# Nanobody edits against a Woesebacteria four-helix bundle protein

The surface covered by the nanobody was a largely hydrophobic face of a four-helix bundle protein from Candidatus Woesebacteria, with serines and a lysine among its nonpolar side chains. All structures and binding effects described here were computed, not observed in experiments.

Target sequence: MSSSFGGIPRSLERGGCHKITKKFPKDELYGVISQLRRASSSVPANIVEGFYRHSTKELINFLFNARGSTGEVIYFLLLSKDLGYIDQERYIKMREKCELLAMSINALINSLNKK

Starting nanobody: QVQLVESGGGPVEAGGSLRLSCAASGRTSDIFFMAWFRQAPGKEREFLSVLAPRADGSSIADSVKGRFTMSRDPAKITVYLQMNGLKPEDTAVYYCAALRLRGIVSFLLGDDGFDWGQGTQVTVSS

Here is the predicted structure of the unmutated complex.
């Protein structure tokens, strides 16, 4: 109780230091969330775009793009785990969902190529 | 919403065959793929196969490759799982699932994203 508050209120001032330190993690979190949302939305957007095209070749190209966006989601999930925003168990579960979707896109591409 | 109704389960002797069906109804035009899963007692749900109804492509999990085949009825939104050479370890509840295009973002970032059937029990006696 030695470090009494004569000067200590200044070293214990809460507003300034707390605001600065709390801001860094949230700013990085918002950036990762934005990228996850963008990549995730690109998957069905590419699938829909492909279905509105005129040829099977064009559809396949958009399905490749959708698969690529799925891989991008996997990357930002891994980054989220490494930055501590999700734990390992959540990351593995979400990655497995992405891999299942990629398998289904691959199956569709392969079926279309055999025609 | 999409409604899925499985049928064709039941008891079967080892080495036997069963054909499961899953009929989809409701807003089926939005379905991107349909899949079969199974869940044995005390285990996590296991992926078995996936098929895109817009094309004849399917993919089968290695654990059942050569014994199970997924197919579709081209005239309606119905998928099948043909199961041959059944073993006691194939005993499980078998689930049909559909992923709609609008469910993909939810599927990737959060919850289930699937529309699930109620499941059908397959019991393989030794």
């Amino acid at each position: 109780m030695s470090s009494s508050f004569g000067g200590i209120p200044r070293s214990l001032e809460r507003g300034g230091c707390h605001k600065i330190t709390k801001k860094f993690p949230k700013d990085e979190l918002y950036g990762v969330i934005s990228q996850l949302r963008r990549a995730s939305s690109s998957v069905p957007a590419n699938i829909v775009e492909g279905f509105y095209r005129h040829s099977t070749k064009e559809l396949i190209n958009f399905l490749f793009n959708a698969r690529g966006s799925t891989g991008e989601v996997i990357y930002f999930l891994l980054l989220s785990k490494d930055l501590g925003y999700i734990d390992q168990e959540r990351y593995i579960k979400m990655r497995e969902k992405c891999e299942l979707l990629a398998m289904s896109i691959n199956a569709l591409i392969n079926s279309l190529n055999k025609k | 919403q999409v409604q899925l109704v499985e049928s064709g389960g039941g008891p079967v002797e080892a080495g036997g065959s069963l054909r499961l069906s899953c009929a989809a109804s409701g807003r089926t035009s939005d379905i991107f793929f349909m899949a079969w899963f199974r869940q044995a007692p005390g285990k996590e749900r296991e992926f078995l196969s996936v098929l895109a109804p817009r094309a004849d492509g399917s993919s089968i999990a290695d654990s059942v490759k050569g014994r199970f085949t997924m197919s579709r009825d081209p005239a309606k939104i119905t998928v099948y799982l043909q199961m041959n050479g059944l073993k006691p370890e194939d005993t499980a509840v078998y689930y049909c699932a559909a992923l709609r295009l609008r469910g993909i973002v939810s599927f990737l970032l959060g919850d289930d994203g699937f529309d699930w059937g109620q499941g059908t029990q397959v019991t393989v006696s030794s």

Numbering is sequential along each chain and follows no antibody scheme. Residues belong to the binder unless identified as the target's. Each trial was compared with the baseline, the best design up to that point.

## 1. G57S, I104E, L108K

Together, G57S, I104E and L108K greatly reduced predicted binding. In CDR3, I104 had rested against target V43 and P44, and L108 against target S40, V43, C98 and L101. G57 in CDR2 had made a backbone hydrogen bond to target S111. The variant could not be placed reliably, perhaps because charges are costly to bury in nonpolar surroundings.

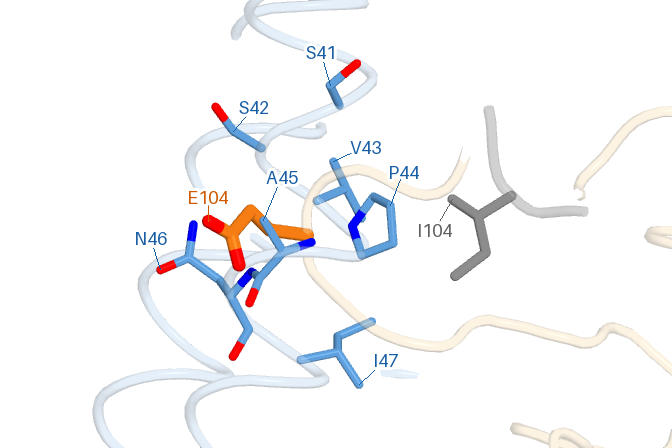
I104E is overlaid on the earlier pose near target V43 and P44, with the old side chain gray, the new one orange and target residues blue. Throughout, dashed lines are the polar contacts of just the one model drawn; the text counts only contacts that most of the models share.

## 2. L101V

L101V improved predicted binding and entered the baseline. This CDR3 leucine had contacted target I47, whereas valine met target P44. The shorter, still nonpolar side chain may have fitted more comfortably against the helix.

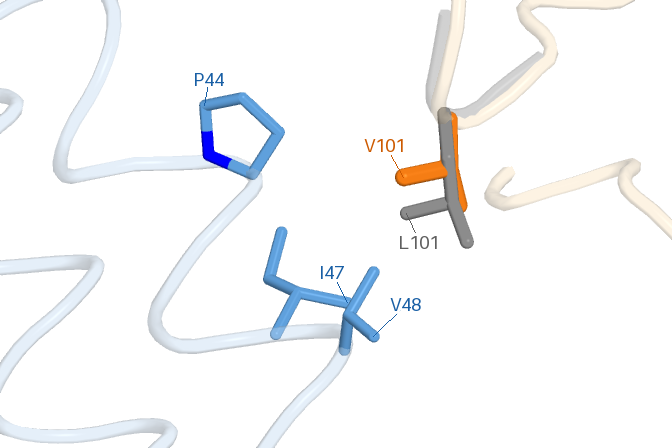
L101V is shown beside target P44, I47 and V48.

## 3. V105G

V105G brought a predicted loss. The CDR3 valine had covered target S40 and P44, which glycine only grazed. V101 gained contact with target I47, apparently too little compensation in this baseline.

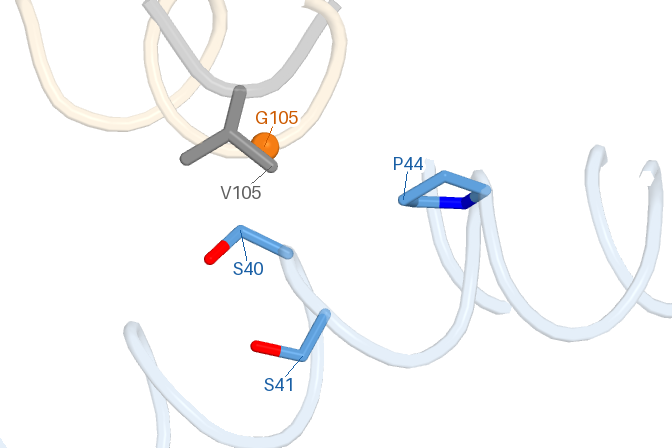
V105G appears with target S40, S41 and P44.

## 4. L108V

With L108V, the modelled interface deteriorated sharply. Leucine had bridged target S40 and V43 on one helix and target C98 and L101 on another. No dependable pose emerged with valine, which was probably too short to fill that space.

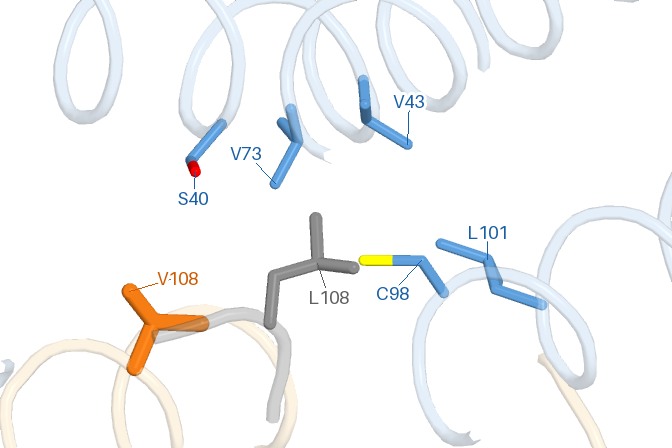
L108V is overlaid on the earlier pose among target V43, C98 and L101.

## 5. A52G, L99T, L108I

A52G, L99T and L108I produced a large predicted loss. A52 in CDR2 had only brushed target S104 and L108, as L99 in CDR3 had target L101. Reshaping the well-packed binder L108 was a plausible reason the pose became uncertain, although no edit was isolated.

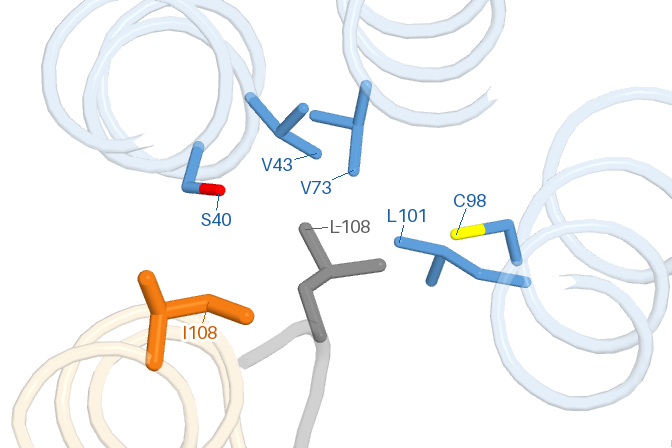
L108I is superimposed on the earlier pose near target S40, V43 and C98.

## 6. I104L

I104L greatly reduced predicted binding. Isoleucine had lain against target V43 and P44, but the leucine variant found no reliable placement. Since the two residues share size and hydrophobicity, branching seemed to matter.

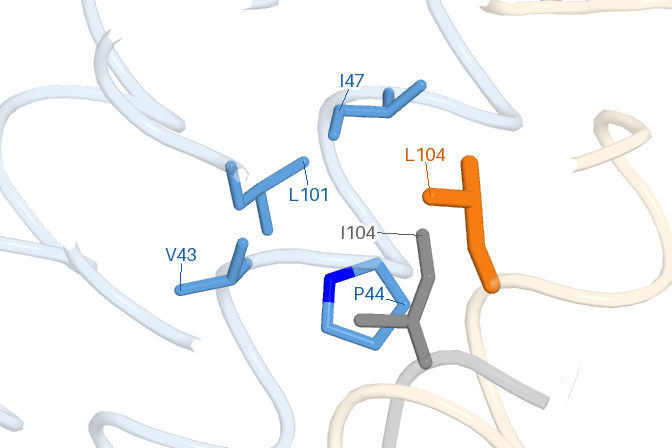
I104L is shown with target V43, P44, I47 and L101.

## 7. A52H, F107A, L108N

After A52H, F107A and L108N, the modelled interface deteriorated severely. F107 in CDR3 had contacted target K97 and L100, with a backbone hydrogen bond to the lysine. The edits removed its ring, made position 108 polar and enlarged the lightly engaged A52. Any of these could explain why no convincing pose remained.

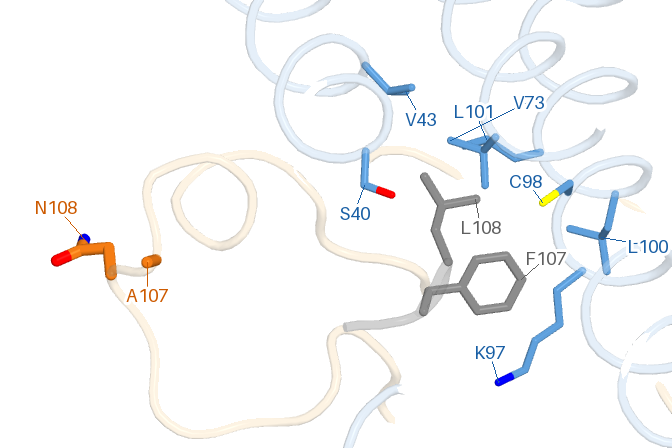
L108N and F107A are overlaid on the earlier pose near target V43, K97 and L100.

## 8. A55V, G57F, S58D

The CDR2 edits A55V, G57F and S58D gave a large predicted loss. V55 extended alanine's contact with target L108 to target A107 and S111. F57 spread over target L100, M103, S104 and A107, while D58 found no lasting partner. However, the binder shifted: framework F47 lost target L100 and M103, and V50 lost target M103. The added bulk may have displaced more useful packing.

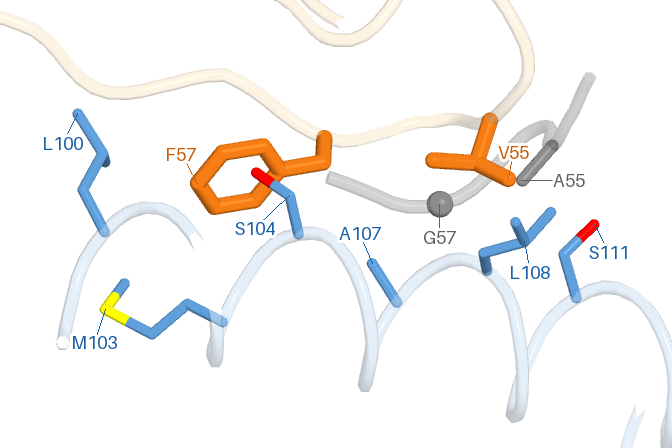
A55V and G57F appear beside target M103, A107, L108 and S111.

## 9. F33W

F33W reduced predicted binding. This CDR1 ring had contacted target L100, L101 and S104, and tryptophan kept only the latter two. As the pose moved, V101 reached target V48 and L109 reached target M94, but F32 lost target I105, and F47 and V50 lost target M103. The larger ring possibly acted as a wedge.

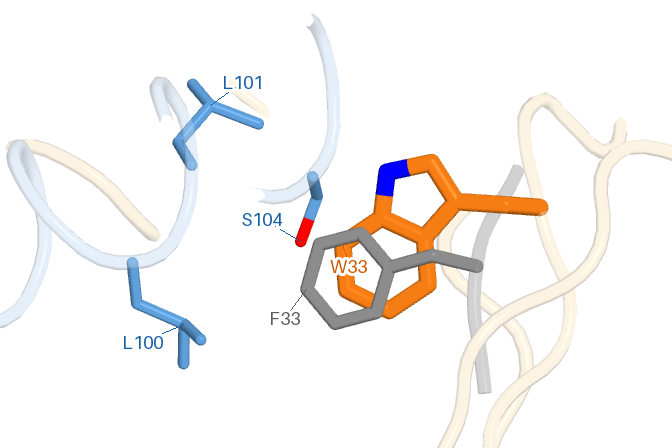
F33W is shown against target L100, L101 and S104.

## 10. A55G, S58T, V105G

A55G, S58T and V105G yielded a predicted gain, and all were carried forward. Position 55 exchanged packing against target L108 for a backbone hydrogen bond to target S111. T58, like serine, only skimmed target A107. G105 loosened contact with target S40 and P44, while V101 gained target I47 and binder L108 gained target V73. Because V105G alone had been unfavorable, the gain presumably depended on one or both CDR2 edits.

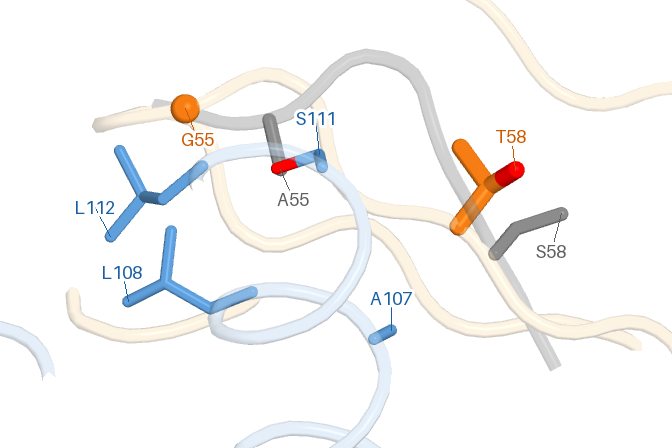
A55G and S58T appear with target A107, L108 and S111.

## 11. F114L

With F114L, predicted binding improved, and the edit joined the baseline. The CDR3 phenylalanine had scarcely reached target L100, and leucine made no persistent contact. V50 picked up target L100, while binder L108 lost target V73. These contacts did not clearly explain the gain.

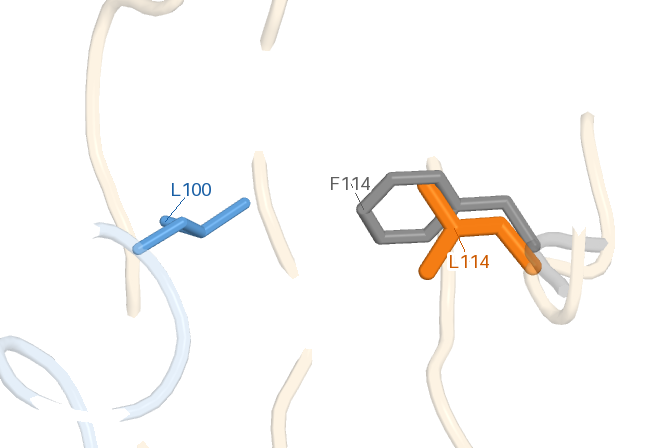
F114L is shown near target L100.

## 12. R54E, D56G, L109R

R54E, D56G and L109R sharply reduced predicted binding. In CDR2, R54 had leaned on target F51 and L108, and D56 had grazed target S111. L109 in CDR3 had nestled against target F5, L36 and S40. The variant's placement was uncertain, possibly owing to a charge at that mostly nonpolar site or the charge reversal at position 54.

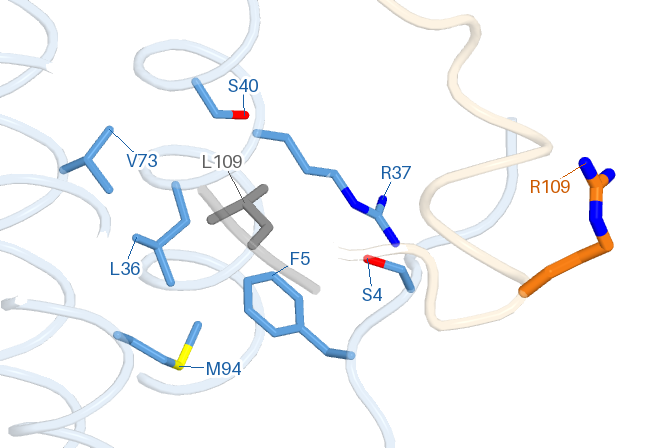
L109R is overlaid on the earlier pose beside target F5, L36 and S40.

## 13. V50L, D56E, S59R

Under the CDR2 edits V50L, D56E and S59R, the modelled interface deteriorated greatly. V50 had contacted target L100, M103 and S104, and S59 target M103. In a shifted pose, L50 met target F51, E56 brushed target Y52, and R59 hydrogen-bonded to the backbone of target R53. F32 lost target F51 and L108, and F33 lost target L100, suggesting that the new contacts poorly replaced the original packing.

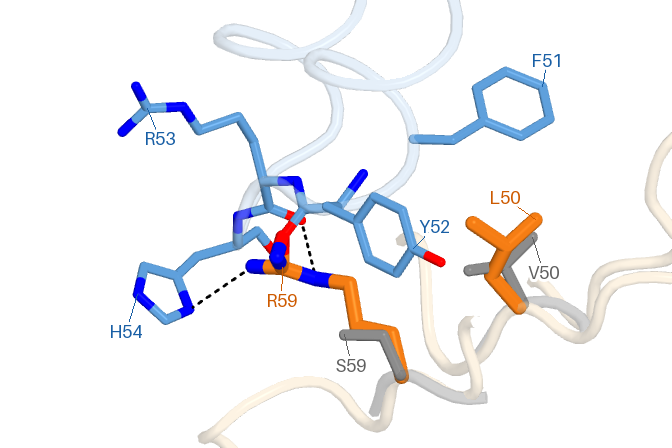
S59R and V50L appear near target F51 and R53, with the old binder laid onto the new pose.

## 14. I104L

On the updated baseline, I104L caused a large predicted loss. This time a pose was retained: leucine kept target P44 and L101 but lost target V43, and binder L108 lost target C98. Although F107 gained a backbone hydrogen bond to target K97, the altered branching appeared to disturb packing between the helices.

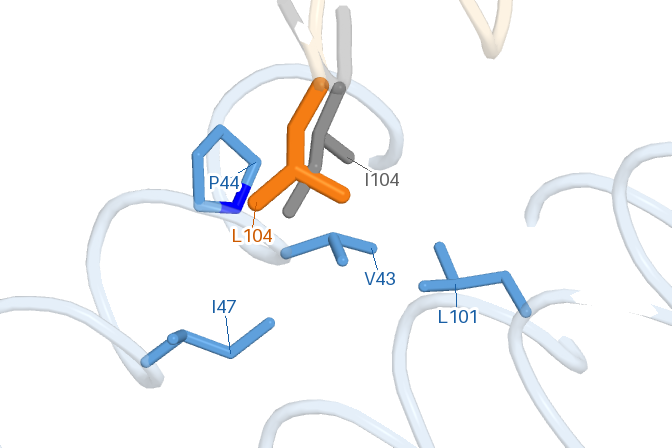
I104L is shown among target V43, P44, I47 and L101.

## 15. R54I

R54I reduced predicted binding. Arginine had spanned target F51 and L108, whereas isoleucine reached only the former. Arginine's long aliphatic stem may have supplied reach that greater hydrophobicity could not replace.

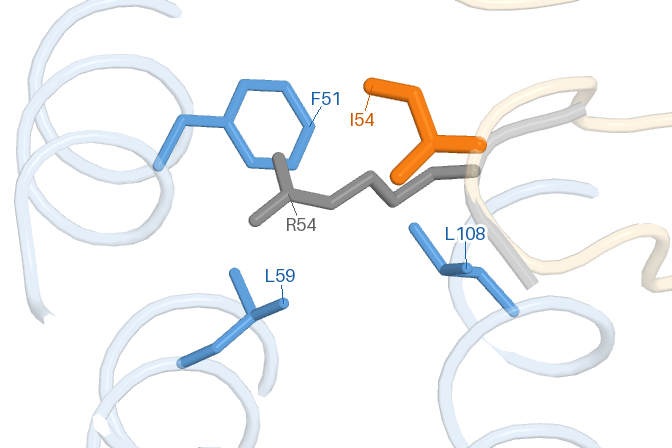
R54I appears beside target F51, L59 and L108.

## 16. D112Y

D112Y led to a large predicted loss. The CDR3 aspartate had only marginal contact with target K97, which did not explain why the variant lacked a reliable pose. Charge attraction or support for the loop's shape may have been involved.

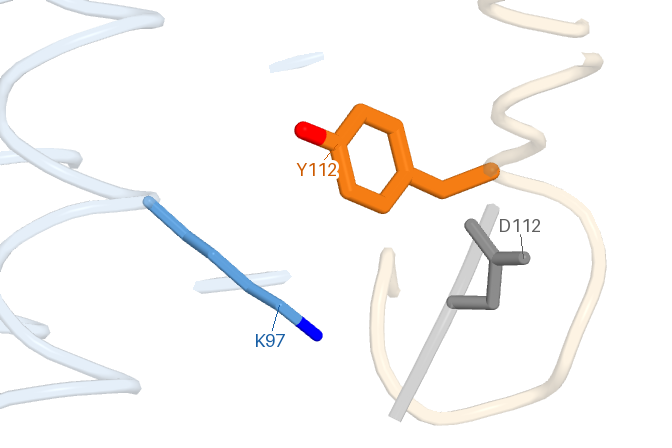
D112Y is superimposed on the earlier pose near target K97.

## 17. L109I

L109I left predicted binding essentially unchanged and was not kept. Isoleucine retained target L36 and S40 and exchanged target F5 for target R37. A backbone hydrogen bond to target K97 was lost at D111 and gained at F107, so the trades seemed to balance.

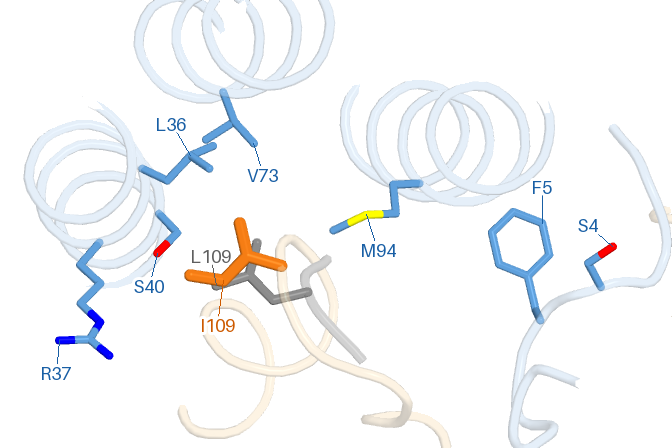
L109I is shown with target F5, L36, R37 and S40.

## 18. F32Q, F107W, L109F

F32Q, F107W and L109F greatly reduced predicted binding. F32 in CDR1 had covered target I47, F51, L101, I105 and L108, while glutamine held no steady contact. The binder shifted, bringing W107 against target C98 and L101, and F109 against target M94. Framework E44 and R45 formed salt bridges with target R95 and E96, respectively, but F33 and A52 lost packing. Both the missing ring and the bulkier CDR3 could have contributed.

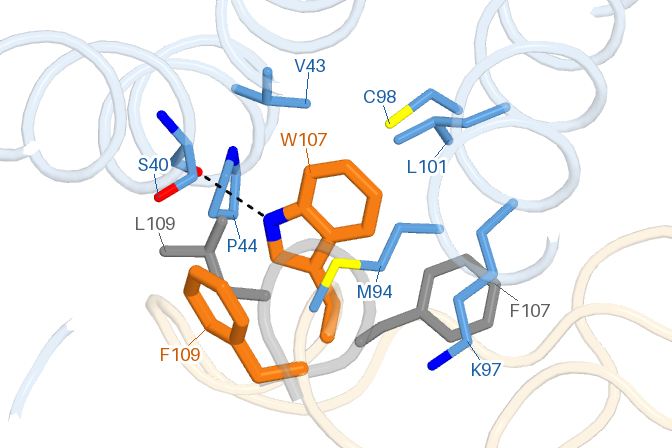
L109F and F107W appear with target M94, K97, C98 and L101.

## The final design and what the predictions favored

The best design came from trial 11 and carried A55G, S58T, L101V, V105G and F114L. Its predicted binding was greatly improved over the start, and its interface was modelled with confidence.

Final nanobody: QVQLVESGGGPVEAGGSLRLSCAASGRTSDIFFMAWFRQAPGKEREFLSVLAPRGDGTSIADSVKGRFTMSRDPAKITVYLQMNGLKPEDTAVYYCAALRVRGIGSFLLGDDGLDWGQGTQVTVSS

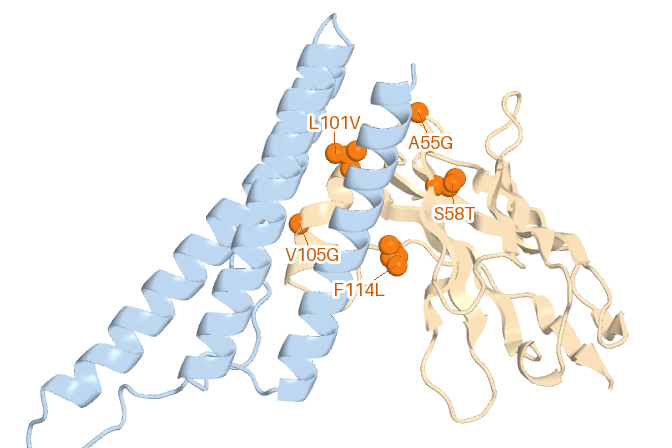
The final complex is shown with the target pale blue, the binder pale orange and side chains that differ from the start as orange spheres.

The predictions favored closely fitted nonpolar side chains in CDR3: isoleucine at 104 against target V43 and P44, leucine at 108 between the helices, and valine over leucine at 101. Position 109 accepted leucine or isoleucine. Nearby, G110 and D111 made backbone hydrogen bonds to target K97, framework E44 paired with target K93, and aspartate was preferred to tyrosine at 112. Position 114 did better with leucine than phenylalanine.

Elsewhere, the modelled interface rested on the rings of F32 and F33, on F47 and V50 over target L100 and M103, and on the long R54 side chain across target F51 and L108. G55, T58 and G105 were supported only as a set.

The predictions argued against shortening L108, changing the branching of I104 or enlarging F33. Less directly, combined edits warned against charges at 104, 108 and 109, a polar residue at 32, and extra bulk in CDR2. Every variant that shifted the pose gained contacts yet lost predicted binding, so the favored course was to preserve the existing fit.